Interviewer: An isoleucine on a strand of rat profilin-3, with arginines nearby, marks the site for this helical minibinder.

The target sequence is: MGDWKGYISAVLRDQRIDDVAIVGHSDNRCVWASRPGGLLAAISPQEVGVLTGPDRHTFLQTGLSVAGRRCCVIRDYLLAEGDGVLDARTKGLDGRAICVGHTPRALLVLMGRRGVHGGILNKTVHDLIGGLREQCS

The starting binder is: MSEDEKIELFKRADELYVLLFFLGRFEEALEETVRTFLEAERKGATDEDMEEFFRSFELYLRSEEEKERFREFLRRFRERFEEERR

The two are predicted to dock like this:
Amino acid sequence: MGDWKGYISAVLRDQRIDDVAIVGHSDNRCVWASRPGGLLAAISPQEVGVLTGPDRHTFLQTGLSVAGRRCCVIRDYLLAEGDGVLDARTKGLDGRAICVGHTPRALLVLMGRRGVHGGILNKTVHDLIGGLREQCS
Amino acid sequence: MSEDEKIELFKRADELYVLLFFLGRFEEALEETVRTFLEAERKGATDEDMEEFFRSFELYLRSEEEKERFREFLRRFRERFEEERR
């Protein structure tokens, strides 16, 4: 976990993944690492606040923003023990899958390549955060 | 089926999850999904496209309760879809 550039590169070897970011969610709510030139580098502290905040209902009706892009939330178990994942999709014709995984230190955020279903990202994020949580527990 | 049509179909998969599990509207979810695939088939969607839709959706399912509800949904879908295709 100390070399985020290596981790970012390893995640991006999966051709179904277009972008990835590691984002702080506690005292430092900024992007720790992301794909160079990627859209997820623009994730803001305010967006992190909504993603990890106590209100888990408003965004299911109104959506939320990730890196300045409006998203529909499909499934929210981000803060639930035994899961830790939120699934979303960008609004508009492009409809990119977005998947957020929770770990004690950071959020893992993936964006899918055009035409990749959110279920693929859900599985990938679960596998990745499961590995990270085992190392940190 | 064109890439844009596949993207639209995947958006429908997300809407199915919301209807089926979040809103608890089983019959609405069933009817909407049958209509969606009858229309998609007329536009050139294949059985492989339909399998991919359901395979992707199934990856969202974590609990045995979700999986059982989805298995019942699939049983009802196959029955209604084959009926409507005839």

What is the evidence behind each verdict?

Designer: Every binding verdict comes from a computed assessment of a predicted structure, with nothing measured. Each round alters the incumbent, the best design so far.

Interviewer: Binder Lys11 lies against target Arg89 and hydrogen-bonds to the Gly92 backbone. Could p.Lys11Ile give a tighter hold?

Designer: No, the predicted hold is probably looser, so lysine stays. Isoleucine still touches Arg89 but loses the hydrogen bond. Its branching near the backbone may also suit this helical position poorly.

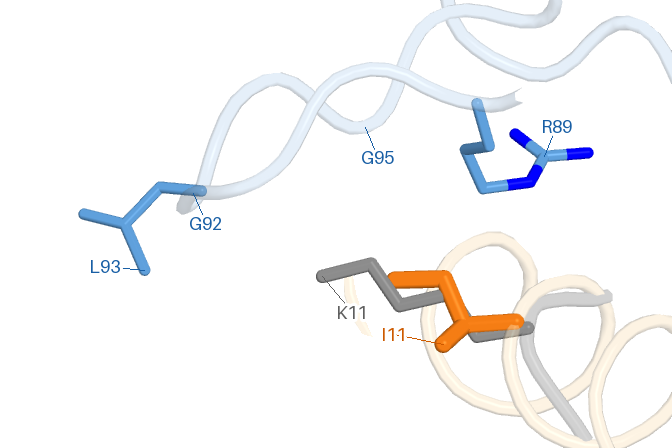
Binder p.Lys11Ile, with the old side chain gray, the new one orange, and target Arg89, Gly92, Leu93 and Gly95 blue. Here and below, any dashes link polar atoms that lie close in one sampled model; only those that persist from model to model count as bonds in the text.

Interviewer: Binder Asp14 pairs with target Arg89 and touches Ile74, which binder Val18 grazes; binder Arg62 meets target His126. How does p.Asp14Trp/p.Val18Tyr/p.Arg62Thr bind compared with the incumbent?

Designer: Far more weakly, by prediction, and it is discarded. No reliable placement emerges. Losing a salt bridge while adding bulky rings could explain that, but no single mutation can be blamed.

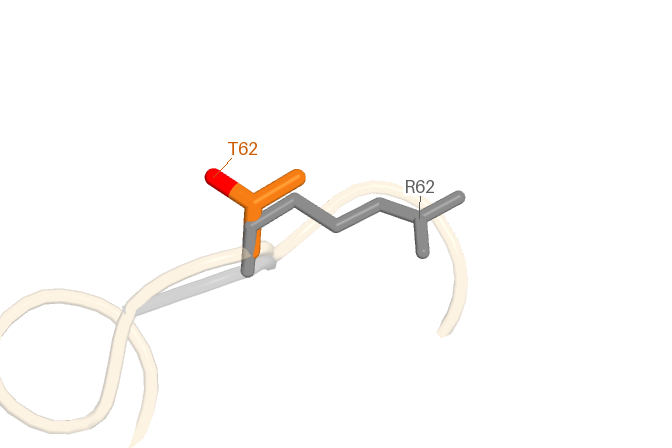
Binder p.Arg62Thr, with the old binder overlaid on the new pose and no target residue near enough to draw.

Interviewer: Given binder Val18's marginal contact with target Ile74, is p.Val18Leu likely to strengthen binding?

Designer: No, it is predicted to be about neutral, so valine remains. Leucine only brushes target Leu60, Val73 and Ile74, suggesting that extra size alone brings no snug fit.

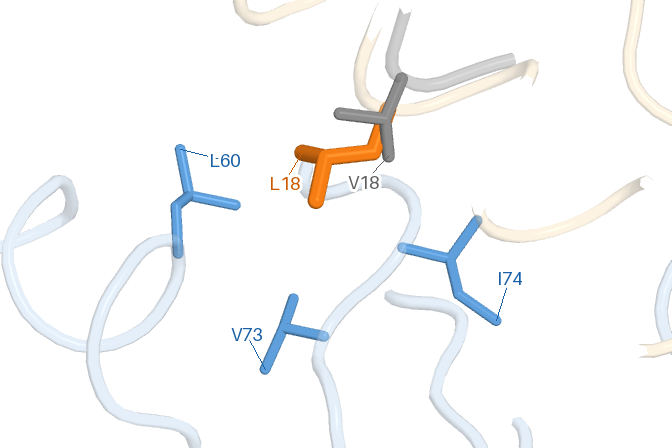
Binder p.Val18Leu with target Leu60, Val73 and Ile74.

Interviewer: Binder Tyr17 rests on target Ile74 and Arg75, hydrogen-bonding to the latter. What is the expected outcome of p.Tyr17Phe?

Designer: Diminished binding is expected, and tyrosine stays. Phenylalanine covers both residues but lacks the hydroxyl, so the missing hydrogen bond is a plausible cause.

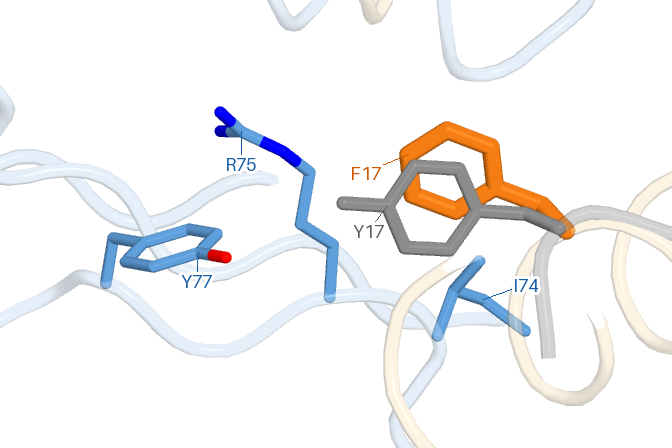
Binder p.Tyr17Phe with target Ile74, Arg75 and Tyr77.

Interviewer: Glu52, on the binder's third helix, has no consistent target contact. Does p.Glu52Leu improve complementarity?

Designer: No, modelled binding worsens sharply, so glutamate stays. The binder can no longer be placed with confidence, which the old contacts don't explain.

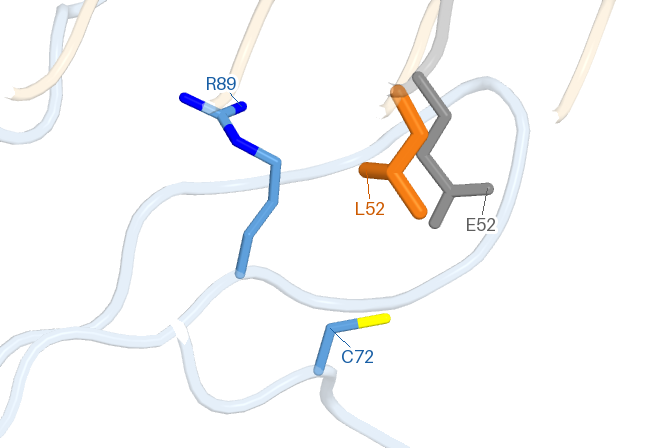
Binder p.Glu52Leu with target Cys72 and Arg89, the old binder overlaid on the new pose.

Interviewer: Phe22, on the binder's first helix, leans on target Leu60. Could p.Phe22Arg tighten the hold?

Designer: Yes, the predicted hold is far tighter, making this the incumbent. Arginine still touches Leu60 and hydrogen-bonds to the target backbone at Leu60, Val73 and Ile74. Its guanidinium group probably satisfies carbonyl oxygens that a phenyl ring cannot. The gain comes despite binder Glu66 losing its salt bridge to target Arg75.

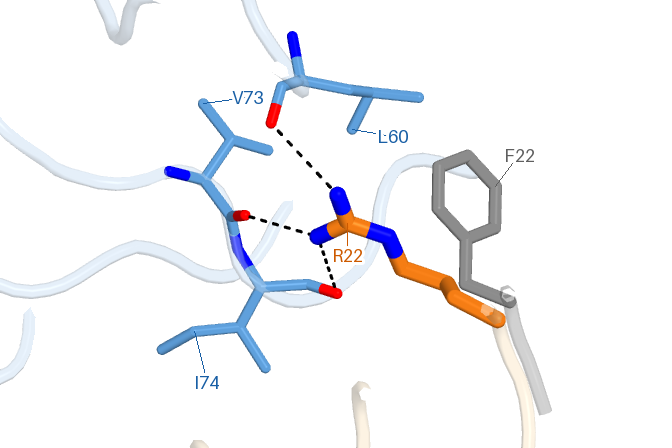
Binder p.Phe22Arg with target Leu60, Val73 and Ile74.

Interviewer: Binder Tyr17 still covers target Ile74 and Arg75 and bonds to the arginine. Describe how p.Tyr17Gln binds compared with the incumbent.

Designer: More weakly in the prediction, so it is dropped. Glutamine keeps the hydrogen bond and the Ile74 contact but stops lying against Arg75. Taken with the phenylalanine result, this suggests that both ring and polar tip contribute.

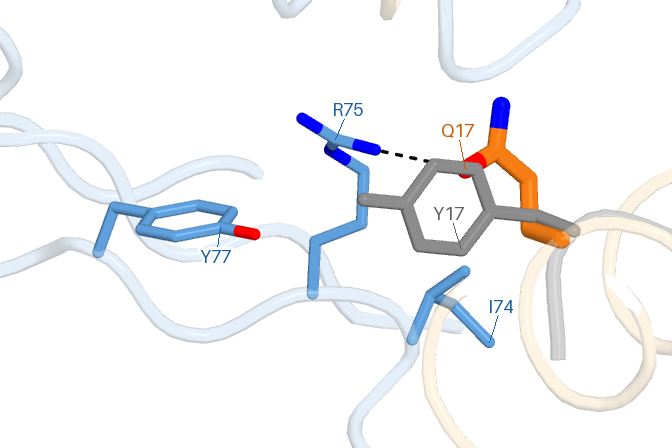
Binder p.Tyr17Gln with target Ile74, Arg75 and Tyr77.

Interviewer: Binder Val18 still only skims target Ile74. Is p.Val18Ile likely to strengthen binding?

Designer: Yes, stronger binding is predicted, and Ile18 joins Arg22 in the incumbent. It now sits properly against Ile74. Since leucine brings no gain, shape seems decisive: isoleucine extends valine while preserving its branching.

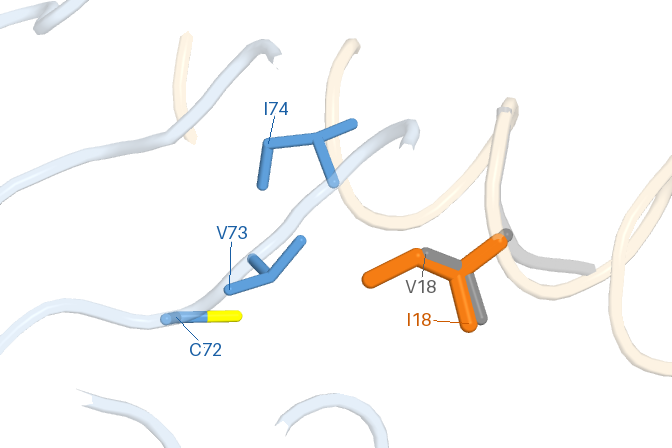
Binder p.Val18Ile with target Cys72, Val73 and Ile74.

Interviewer: Binder Arg22 bonds to the backbone of target Leu60, Val73 and Ile74. What is expected from the reversal, p.Arg22Phe?

Designer: Greatly diminished binding is expected, so arginine stays. Phenylalanine settles against target Arg75 and the backbone bonds vanish, supporting the idea that they underlie arginine's advantage.

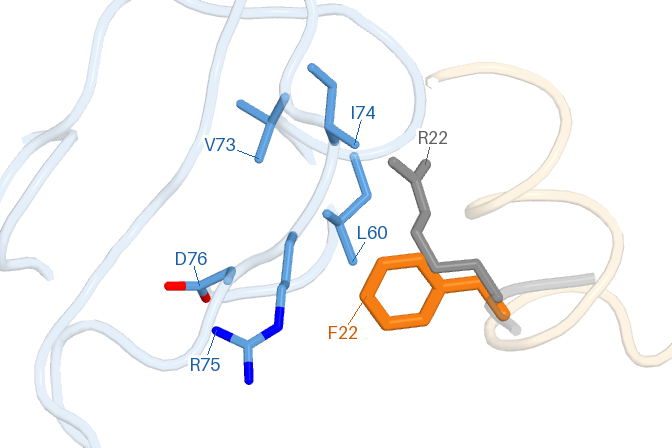
Binder p.Arg22Phe with target Leu60, Val73, Ile74, Arg75 and Asp76.

Interviewer: Binder Lys11 contacts target Arg89, Gly92 and Leu93, while binder Ile18 and Arg62 touch target Ile74 and His126, respectively. Does p.Lys11Glu/p.Ile18Lys/p.Arg62Lys improve complementarity?

Designer: No, computed binding worsens, and none is kept. Binder Glu11 touches Arg89 without the backbone bonds to Gly92 and Leu93, and Lys18 finds no lasting partner. Binder Lys62 retains His126 and hydrogen-bonds to target Asn122. Lost hydrophobic packing at position 18 may contribute, though the effects cannot be separated.

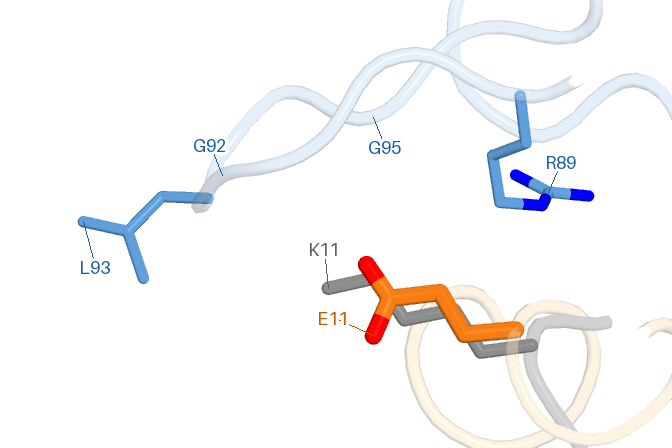
Binder p.Lys11Glu with target Arg89, Gly92, Leu93 and Gly95.

Interviewer: Binder Phe10 rests on the target loop at Gly115 and His117; binder Leu23 and Met50 make no stable target contact. Could p.Phe10Val/p.Leu23Tyr/p.Met50Glu give a tighter hold?

Designer: Yes, a tighter hold is predicted, and all three enter the incumbent. Binder Val10 meets target Arg89, Gly115, Val116 and His117. Binder Tyr23 just reaches target Gln61, while binder Glu50 has no regular partner there. The smaller valine may nestle better against the loop, but the credit belongs to the combination.

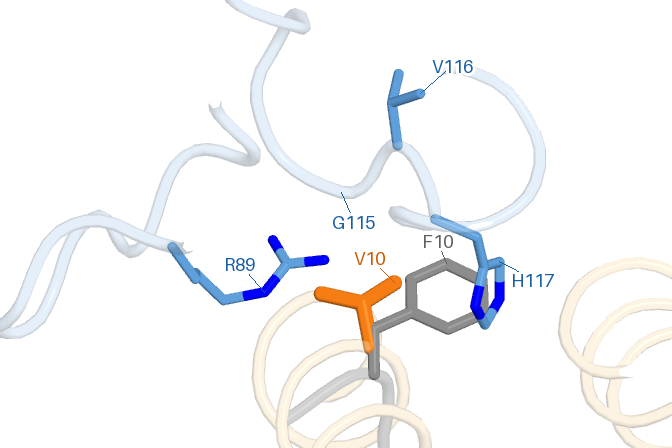
Binder p.Phe10Val with target Arg89, Gly115, Val116 and His117.

Interviewer: Binder Leu9 makes only glancing contact with target His117. Is p.Leu9Gln likely to strengthen binding?

Designer: No, it is predicted to weaken binding greatly, so leucine stays. Glutamine has no persistent target contact, and binder Val10, Tyr17 and Arg22 lose some of theirs. Leucine may help position the first helix; its direct contact hardly explains so large a loss.

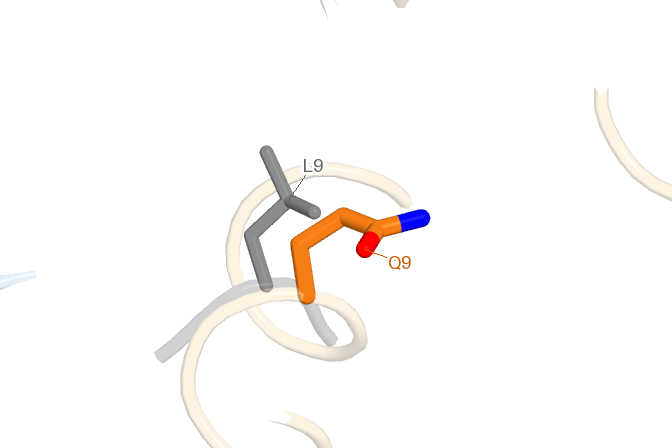
Binder p.Leu9Gln, with no target residue near enough to draw.

Interviewer: Binder Asp14 touches target Ile74 and forms a salt bridge with Arg89. What is the expected outcome of p.Asp14Glu?

Designer: Reduced binding is expected, so aspartate remains. Glutamate preserves those contacts, but binder Val10, Lys11 and Ile18 lose theirs with target Gly115, Gly92 and Ile74, respectively. The extra methylene may nudge the helix out of place.

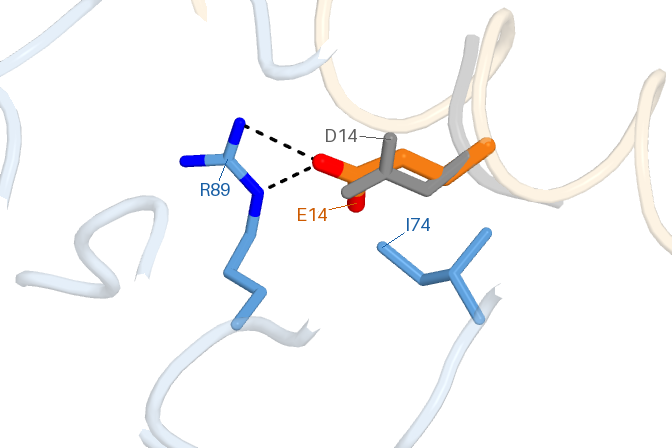
Binder p.Asp14Glu with target Ile74 and Arg89.

Interviewer: Binder Lys11 now just hydrogen-bonds to the backbone of target Gly92. Does p.Lys11Leu improve complementarity?

Designer: No, modelled binding is about unchanged, and the incumbent stands. Leucine trades that bond for packing against target Arg89, so the bond looks dispensable here. Leucine suits helices better than isoleucine, which might explain their different outcomes, although the surrounding designs also differ.

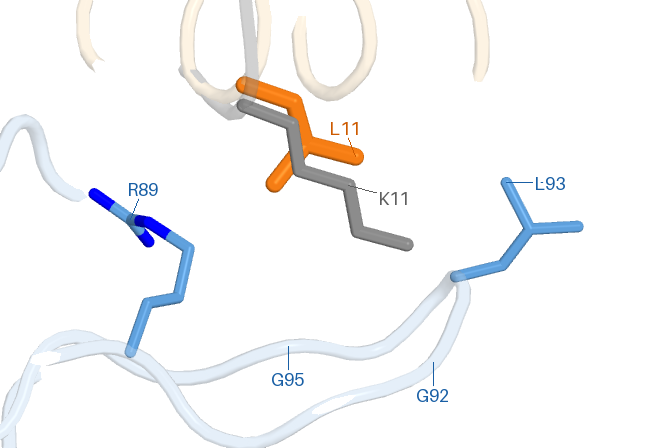
Binder p.Lys11Leu with target Arg89, Gly92, Leu93 and Gly95.

Interviewer: Tyr60, on the binder's third helix, contacts target Arg75, Asp87, Gly118, Gly119 and Asn122. Could p.Tyr60Met tighten the hold?

Designer: No, the predicted hold is looser, and tyrosine stays. Methionine keeps a backbone hydrogen bond with Arg75 and much of the packing, but misses Asp87 and Gly118. A broad ring probably fills the space beside the target's glycines better than a slender chain.

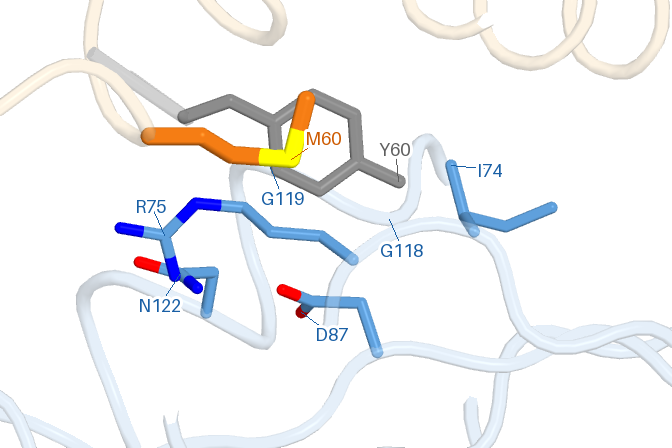
Binder p.Tyr60Met with target Ile74, Arg75, Asp87, Gly118, Gly119 and Asn122.

Interviewer: Which design comes out best overall?

Designer: The one carrying p.Phe10Val/p.Val18Ile/p.Phe22Arg/p.Leu23Tyr/p.Met50Glu. It is predicted to bind far better than the start, with a confidently modelled interface.

Its sequence is: MSEDEKIELVKRADELYILLFRYGRFEEALEETVRTFLEAERKGATDEDEEEFFRSFELYLRSEEEKERFREFLRRFRERFEEERR

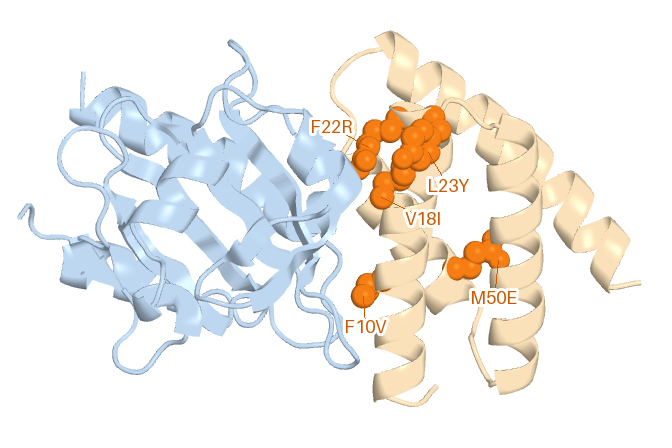
The final complex, with the target pale blue, the binder pale orange and side chains that differ from the start as orange spheres.

Interviewer: What does this target want from a binder?

Designer: On the binder's first helix, the predictions favor arginine at 22 to hydrogen-bond with the target backbone, isoleucine at 18 against target Ile74, tyrosine at 17 over target Ile74 and Arg75, and a short aspartate at 14 for target Arg89. On the third helix, they favor tyrosine's ring at 60. Binder Val10 is supported only together with Tyr23 and Glu50, while position 11 accepts lysine or leucine.

They argue against phenylalanine at binder position 22, a longer acid at 14, and giving up either ring or hydroxyl at 17. They also favor keeping binder Leu9 and Glu52, the latter touching target His117 in the final design: little contact at the start does not make a residue safe to replace.